Engineer: The target is a helix-turn-helix conjugative transposon-like domain-containing protein.

Target sequence: MSKEAQSHELTYDLIKRAVHGEPAAIEEYLLHYDAYINSLVEYETIGLDGRVYRHIDEDKKIQVQMKLVDALQNKWRKLI

Starting minibinder sequence: GGLENMSPKELVETFKRVRMLQKQIKKNKKKVKKFKKLVKQAKGDGDPALADRNEKAKKVHLFLVLIKEEMIDWVKN

Predicted structure:
């Protein structure tokens, strides 16, 4: 079962729940940025057939995801 | 860092992503200004519930500015 289509923007309530550590909210926050994260960590190889194949560096993806969660908590706390 | 280890194709895609983030940041900054004005108007109108809703919207857009600025910094460093 897929969740309803992702919102176009993050909501106040989603961010608040994610900052407080709710796992589902953190997953939704990371999914919102998933295309951006993948663009940072993708790489290309050339196959024996001469075609270009795109791959995701999964270790780097975890690192970027962790940085994004850390930034969520740090940036939210600094707002007035 | 990040840029010196990228192929020409990776650099093009990275610049496209940075430019999109910059455009989004400009839109978020305009929303911050909009909601800041709406908070003042709602307070002047004596509508604290509307002021609170607009304050929350302002905070979300300011947060998005800060996060996207951090994302750009990650690419450049």
């Amino acid at each position: 079962m897929s969740k309803e289509a992702q919102s176009h923007e993050l909501t106040y309530d989603l961010i608040k729940r994610a900052v407080h550590g709710e796992p589902a909210a953190i997953e939704e926050y990371l999914l919102h940025y998933d295309a951006y994260i993948n663009s940072l960590v993708e790489y290309e190889t050339i196959g024996l057939d001469g075609r270009v194949y795109r791959h995701i560096d999964e270790d780097k993806k975890i690192q970027v995801q962790m940085k994004l969660v850390d930034a969520l908590q740090n940036k939210w706390r600094k707002l007035i | 860092g990040g840029l010196e280890n990228m192929s020409p194709k990776e650099l093009v895609e990275t610049f496209k992503r940075v430019r999109m983030l910059q455009k989004q940041i400009k839109k978020n900054k305009k929303k911050v200004k909009k909601f800041k004005k709406l908070v003042k108007q709602a307070k002047g109108d004596g509508d604290p519930a509307l002021a609170d809703r607009n304050e929350k919207a302002k905070k979300v857009h300011l947060f998005l500015v800060l996060i996207k600025e951090e994302m750009i910094d990650w690419v450049k460093n």

Analyst: All the structures and binding outcomes here are computational estimates, and none has been measured.

Engineer: What does Lys68→Phe do in the binder's second helix?

Analyst: It is predicted to be beneficial, and this mutant becomes the reference. The lysine has no steady partner, whereas phenylalanine lies against target Tyr33 and Tyr36, aromatic neighbours that plausibly suit a ring. The binder also shifts, and its Arg17 gains hydrogen bonds to the target backbone at Leu40 and Glu42.

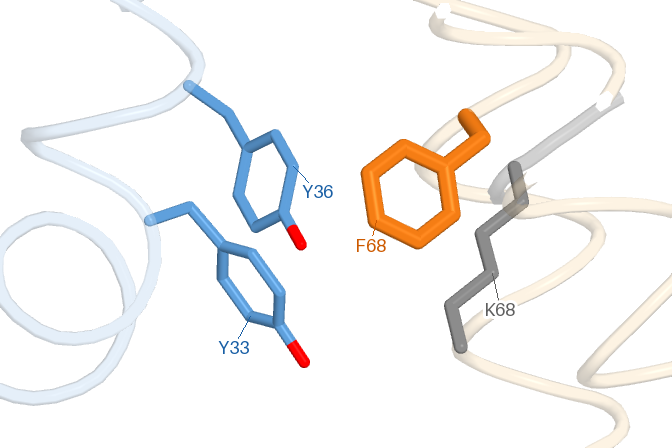
Binder Lys68→Phe, with the old side chain gray, the new one orange, and target Tyr33 and Tyr36 blue. In every panel, a dashed line is a polar contact in that particular model; the description keeps to bonds found in a majority of the models.

Engineer: With Phe68 in place, what about Glu70→Arg on the same helix?

Analyst: Computed binding goes down. Glutamate forms salt bridges with target Lys67 and Lys75. Arginine gives those up and puts a positive charge near that same Lys75, which probably repels it.

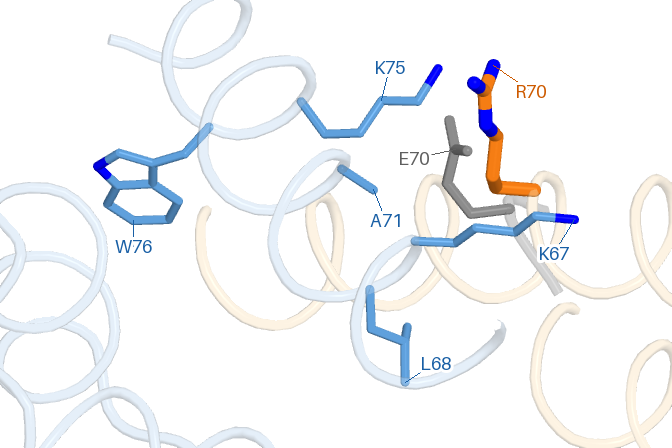
Binder Glu70→Arg near target Lys67, Ala71 and Lys75.

Engineer: And Trp74→Leu, one turn along?

Analyst: That mutant is predicted to bind more weakly. Tryptophan spans target Val41, Lys60, Val64 and Lys67, while leucine reaches only the last of these. The smaller side chain seems to leave useful surface uncovered.

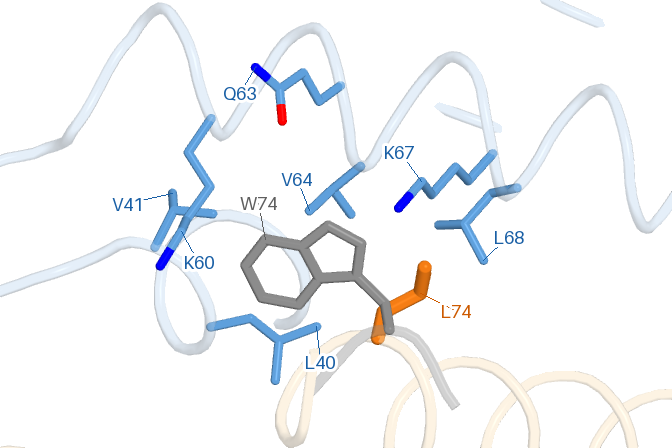
Binder Trp74→Leu with target Val41, Lys60, Val64 and Lys67.

Engineer: How does Gln24→Thr in the first helix fare with Met71→Thr in the second?

Analyst: Predicted binding is far weaker. In the reference, binder Gln24 hydrogen-bonds to target Tyr36, and binder Met71 nestles among target Tyr33, Tyr36, Leu40 and Leu68. Threonine may be too short for either role, but the mutant cannot be placed reliably, and the two effects cannot be separated.

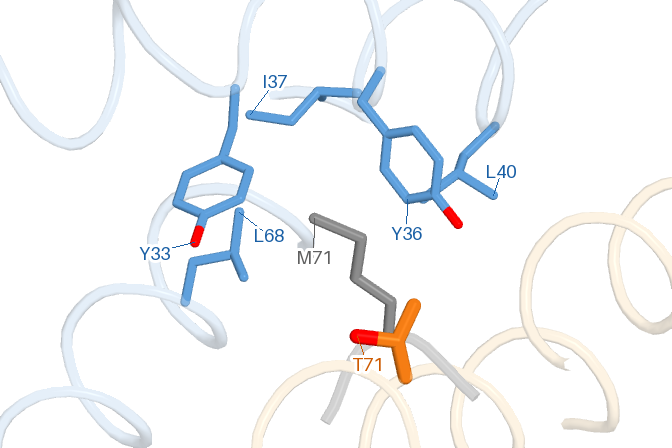
Binder Met71→Thr among target Tyr33, Tyr36, Leu40 and Leu68.

Engineer: What about Lys56→Leu with Glu70→Phe, both in the second helix?

Analyst: The pair is predicted to be strongly deleterious. It removes a lysine that rests against target Tyr12, along with the glutamate's salt bridges. No trustworthy bound arrangement emerges to show what the new side chains do or which is responsible.

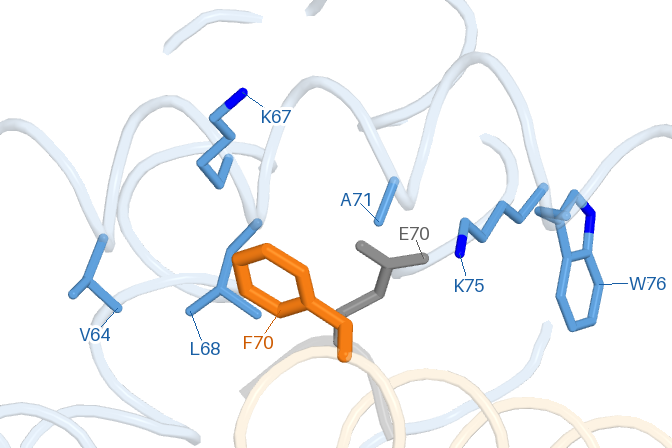
Binder Glu70→Phe near target Lys67, Leu68 and Lys75.

Engineer: Suppose that helix takes Leu66→Ala and Phe68→Trp.

Analyst: Computed binding drops. Tryptophan still meets target Tyr33 and Tyr36, but alanine touches target Lys75 in place of the leucine's partners, Trp76 and Leu79. Binder Ile67 also loses target Tyr29 and Tyr33. Either reduced nonpolar contact or the bulkier ring could account for it.

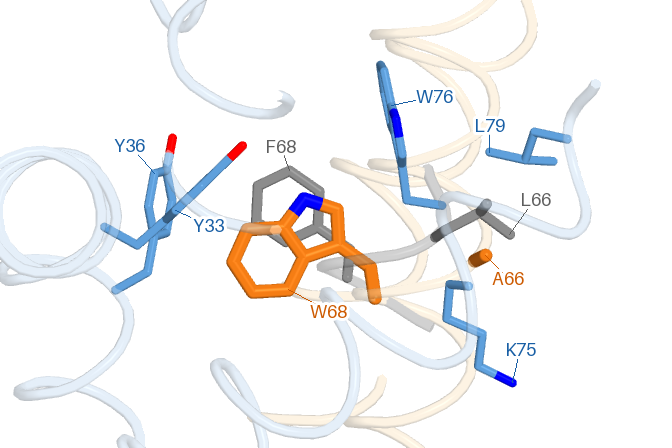
Binder Phe68→Trp and Leu66→Ala with target Tyr33, Tyr36, Trp76 and Leu79.

Engineer: What happens with Phe35→Leu in the first helix?

Analyst: It is predicted to be neutral, so the reference stands. Neither side chain makes lasting contact with the target, which fits that result.

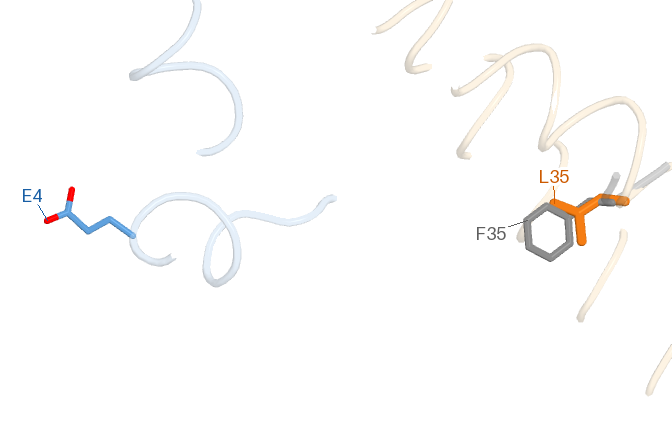
Binder Phe35→Leu, shown with target Glu4.

Engineer: And Glu70→Trp combined with Trp74→Leu?

Analyst: Predicted binding is about the same, and neither is kept. Leucine touches only target Val64, while the new tryptophan trades the salt bridges for contact with target Lys67, Leu68 and Ala71. Since Trp74→Leu alone lowers computed binding, the ring at binder position 70 appears to compensate, perhaps by covering nearby surface.

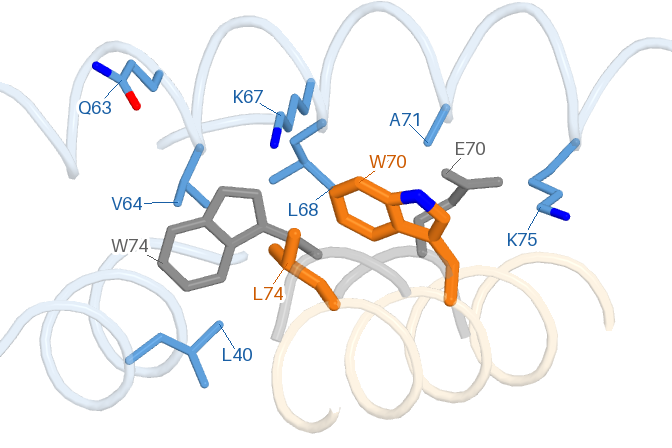
Binder Glu70→Trp and Trp74→Leu with target Val64, Lys67, Leu68 and Ala71.

Engineer: How about Val75→Gly, near the binder's C-terminus?

Analyst: This replacement is predicted to be deleterious. Valine leans on target Leu40, and glycine has no side chain to do so. The binder shifts, and its Arg17 loses the hydrogen bonds to the backbone of target Leu40 and Glu42. Glycine may also loosen the helix.

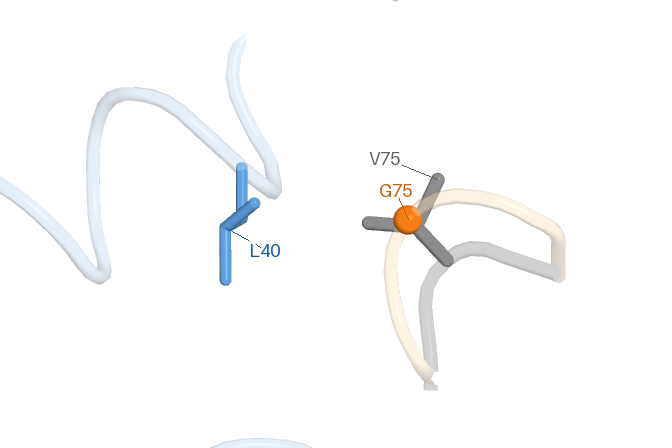
Binder Val75→Gly beside target Leu40.

Engineer: What does Met71→Gln do by itself?

Analyst: Computed binding falls sharply, leaving no dependable model of the complex. Glutamine is close to methionine in size, so polarity is the likely problem: burying an amide among target Tyr33, Tyr36, Leu40 and Leu68 would be costly.

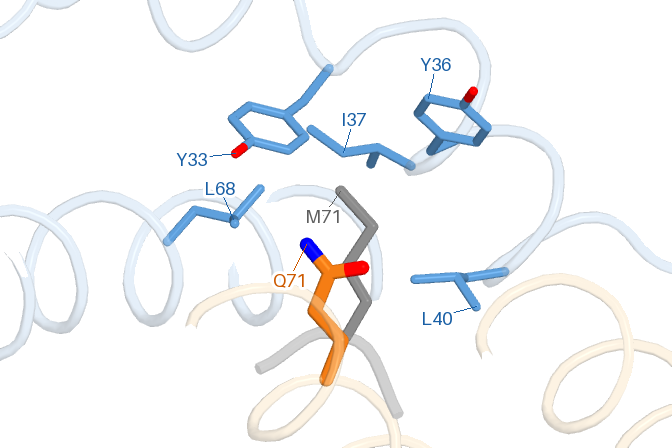
Binder Met71→Gln among target Tyr33, Tyr36, Leu40 and Leu68.

Engineer: And Met71→Leu, together with Arg17→Asn in the first helix?

Analyst: The mutant is predicted to bind more weakly. Leucine keeps target Leu40 and Leu68 but misses the tyrosines. Asparagine still touches target Leu40, without the arginine's hydrogen bonds to the target backbone at Ser39, Leu40 and Glu42. Either loss could matter.

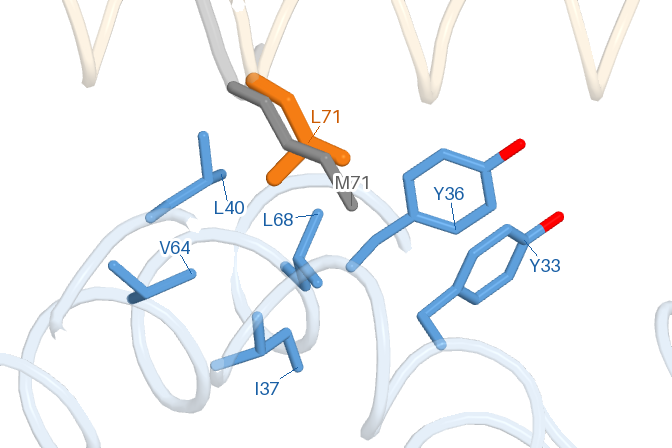
Binder Met71→Leu with target Tyr33, Tyr36, Leu40 and Leu68.

Engineer: What about Arg17→His with Phe68→Ile?

Analyst: Computed binding holds roughly level, and the reference stays. Histidine touches target Ser39 and Leu40 without the backbone hydrogen bonds, and isoleucine finds no steady partner. The binder shifts, however, bringing its Leu21 against target Tyr36 and its Phe63 and Leu66 against target Lys75, which may offset the losses.

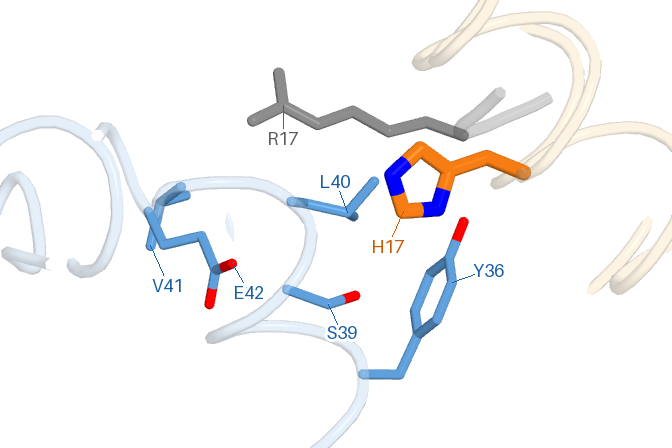
Binder Arg17→His near target Ser39, Leu40 and Glu42.

Engineer: How does Ile67→Arg fare in the second helix?

Analyst: Predicted binding is much weaker. Isoleucine sits among target Tyr29, Tyr33 and Leu68, where a long, charged side chain would probably be crowded and cut off from water. That is inferred from the reference, since the mutant's placement is uncertain.

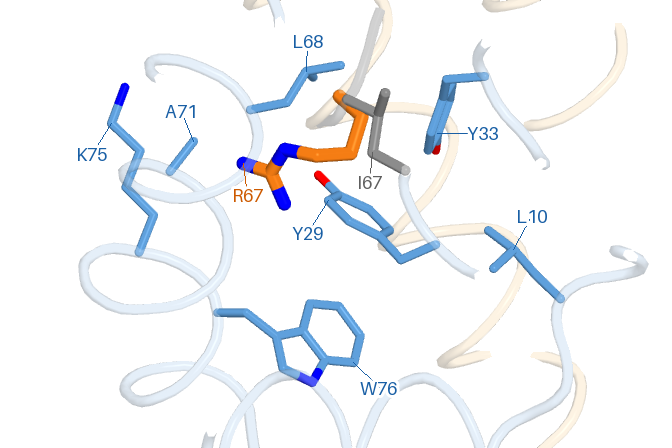
Binder Ile67→Arg with target Tyr29, Tyr33 and Leu68.

Engineer: Suppose Gln24→Arg is paired with Trp74→Tyr.

Analyst: Together they are predicted to be deleterious. Arginine keeps a hydrogen bond to target Tyr36 but no longer lies against it as glutamine does. Tyrosine covers target Val64 and Lys67 while falling short of Val41 and Lys60. That resembles the loss with Trp74→Leu, although either replacement could contribute here.

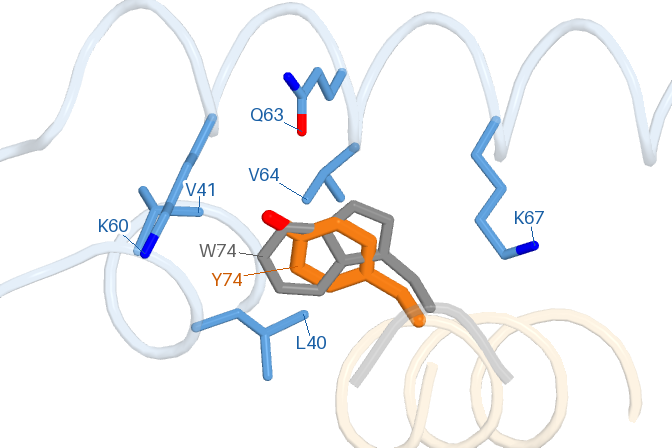
Binder Trp74→Tyr with target Val41, Lys60, Val64 and Lys67.

Engineer: What about Lys59→Ile and Glu70→Met in the second helix?

Analyst: This mutant is predicted to bind far more tightly, and both replacements join Phe68 in the reference. Isoleucine keeps the lysine's contact with target Tyr12. Methionine gives up the salt bridges and lies against target Lys67, Leu68 and Trp76. Elsewhere, binder Lys9 and Arg17 gain salt bridges to target Glu44 and Glu42, respectively, though the arginine loses backbone hydrogen bonds. Better nonpolar burial may contribute, but this mutant cannot assign the gain to either replacement.

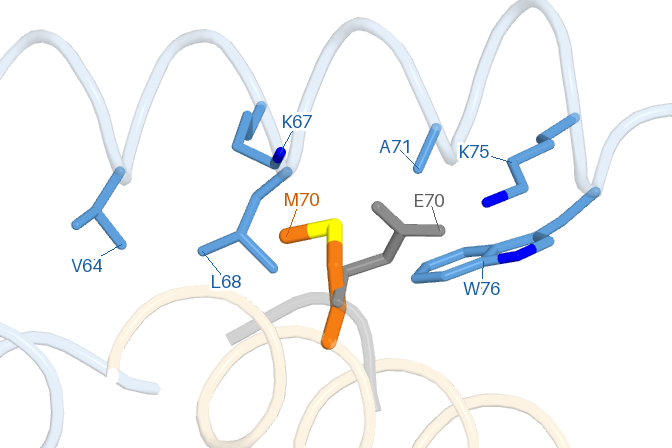
Binder Glu70→Met with target Lys67, Leu68 and Trp76.

Engineer: Starting from that reference, what does Ile67→Thr do?

Analyst: Computed binding goes up, and the threonine is carried forward. It keeps the isoleucine's contacts with target Tyr33, Leu68 and Trp76, and turns a simple contact with target Tyr29 into a hydrogen bond. Unlike arginine, it seems small enough to fit, and its polar group has a partner. Binder Ile59, Val60 and Phe63 also pick up target Ile80, Ile15 and Val19, respectively.

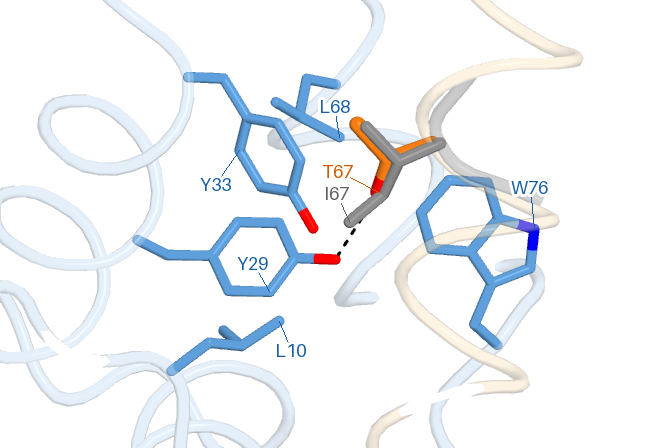
Binder Ile67→Thr with target Tyr29, Tyr33, Leu68 and Trp76.

Engineer: How do Leu21→Ile and Gln24→Val fare in the first helix?

Analyst: They are predicted to be neutral, and neither is kept. Isoleucine meets target Tyr36 and Leu40 just as leucine does. Glutamine only grazes that tyrosine in this reference, and so does valine, so little changes at either position.

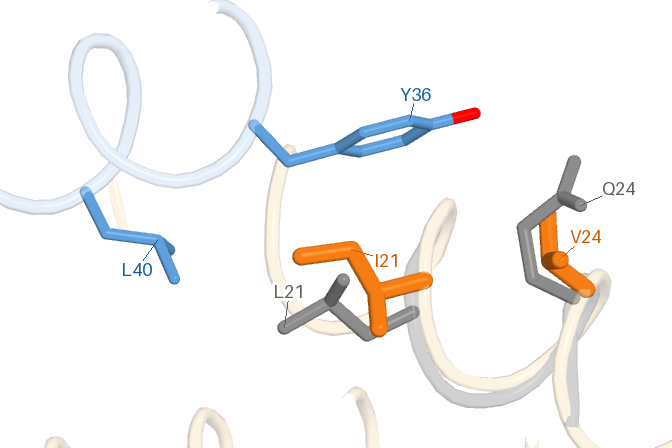
Binder Leu21→Ile and Gln24→Val near target Tyr36 and Leu40.

Engineer: What if Met70→Glu puts the glutamate back?

Analyst: Predicted binding is essentially unchanged, so the reference keeps methionine. Glutamate touches the same target residues, adds target Ala71, and restores the salt bridges to target Lys67 and Lys75. This hints that Lys59→Ile supplies much of the earlier pair's gain, though binder Thr67 is now present and may alter the comparison.

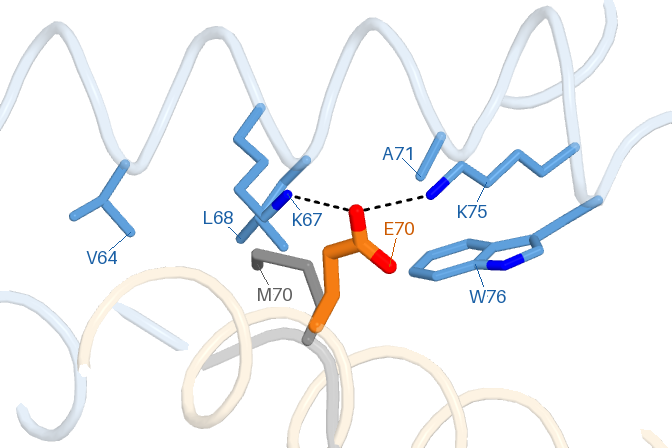
Binder Met70→Glu with target Lys67, Leu68, Ala71, Lys75 and Trp76.

Engineer: And Leu64→Lys in the second helix?

Analyst: Computed binding stays about level, and the leucine remains. Lysine keeps the contact with target Leu10 but loses target Tyr33. Its hydrocarbon stem may partly stand in for leucine while the charged tip stays in water.

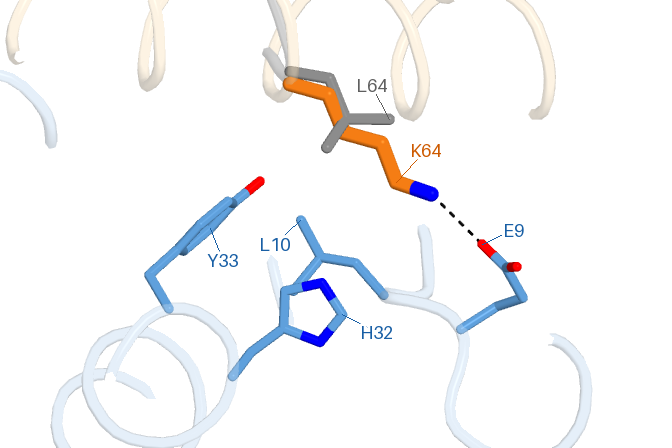
Binder Leu64→Lys near target Leu10 and Tyr33.

Engineer: Which design ranks best overall?

Analyst: The one carrying Lys59→Ile, Ile67→Thr, Lys68→Phe and Glu70→Met. It is predicted to bind far more tightly than the starting design, and its interface is modelled with confidence.

Final sequence: GGLENMSPKELVETFKRVRMLQKQIKKNKKKVKKFKKLVKQAKGDGDPALADRNEKAKIVHLFLVLTFEMMIDWVKN

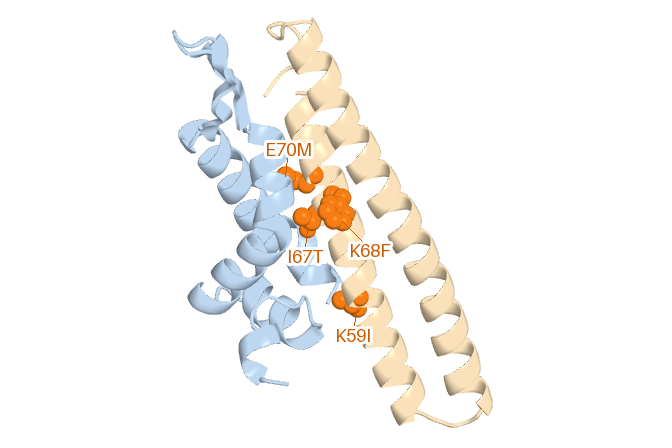
The whole final complex, with the target pale blue, the binder pale orange, and the side chains that differ from the start as orange spheres.

Engineer: What does this target want from a binder?

Analyst: The predictions favor a mostly nonpolar face on the binder's second helix. They prefer methionine at binder position 71, among target Tyr33, Tyr36, Ile37 and Leu40, and a broad tryptophan at 74, across target Val41, Lys60, Val64 and Lys67. They also favor phenylalanine at 68 against target Tyr33 and Tyr36, a small threonine at 67 that hydrogen-bonds to target Tyr29, and valine at 75 against target Leu40.

Binder Ile59, Val60, Phe63 and Leu66 extend that face over target Tyr12, Ile15, Val19 and Trp76, though none is tested alone. The first helix adds Arg17, Met20 and Leu21 around target Tyr36 and Leu40, and pairs its Lys9 with target Glu44. Binder position 70 accepts methionine or glutamate, and 64 tolerates lysine.

The predictions argue against a polar residue at binder position 71, arginine at 67 or 70, glycine at 75, and a smaller side chain at 74 unless a neighbour makes up the lost contact.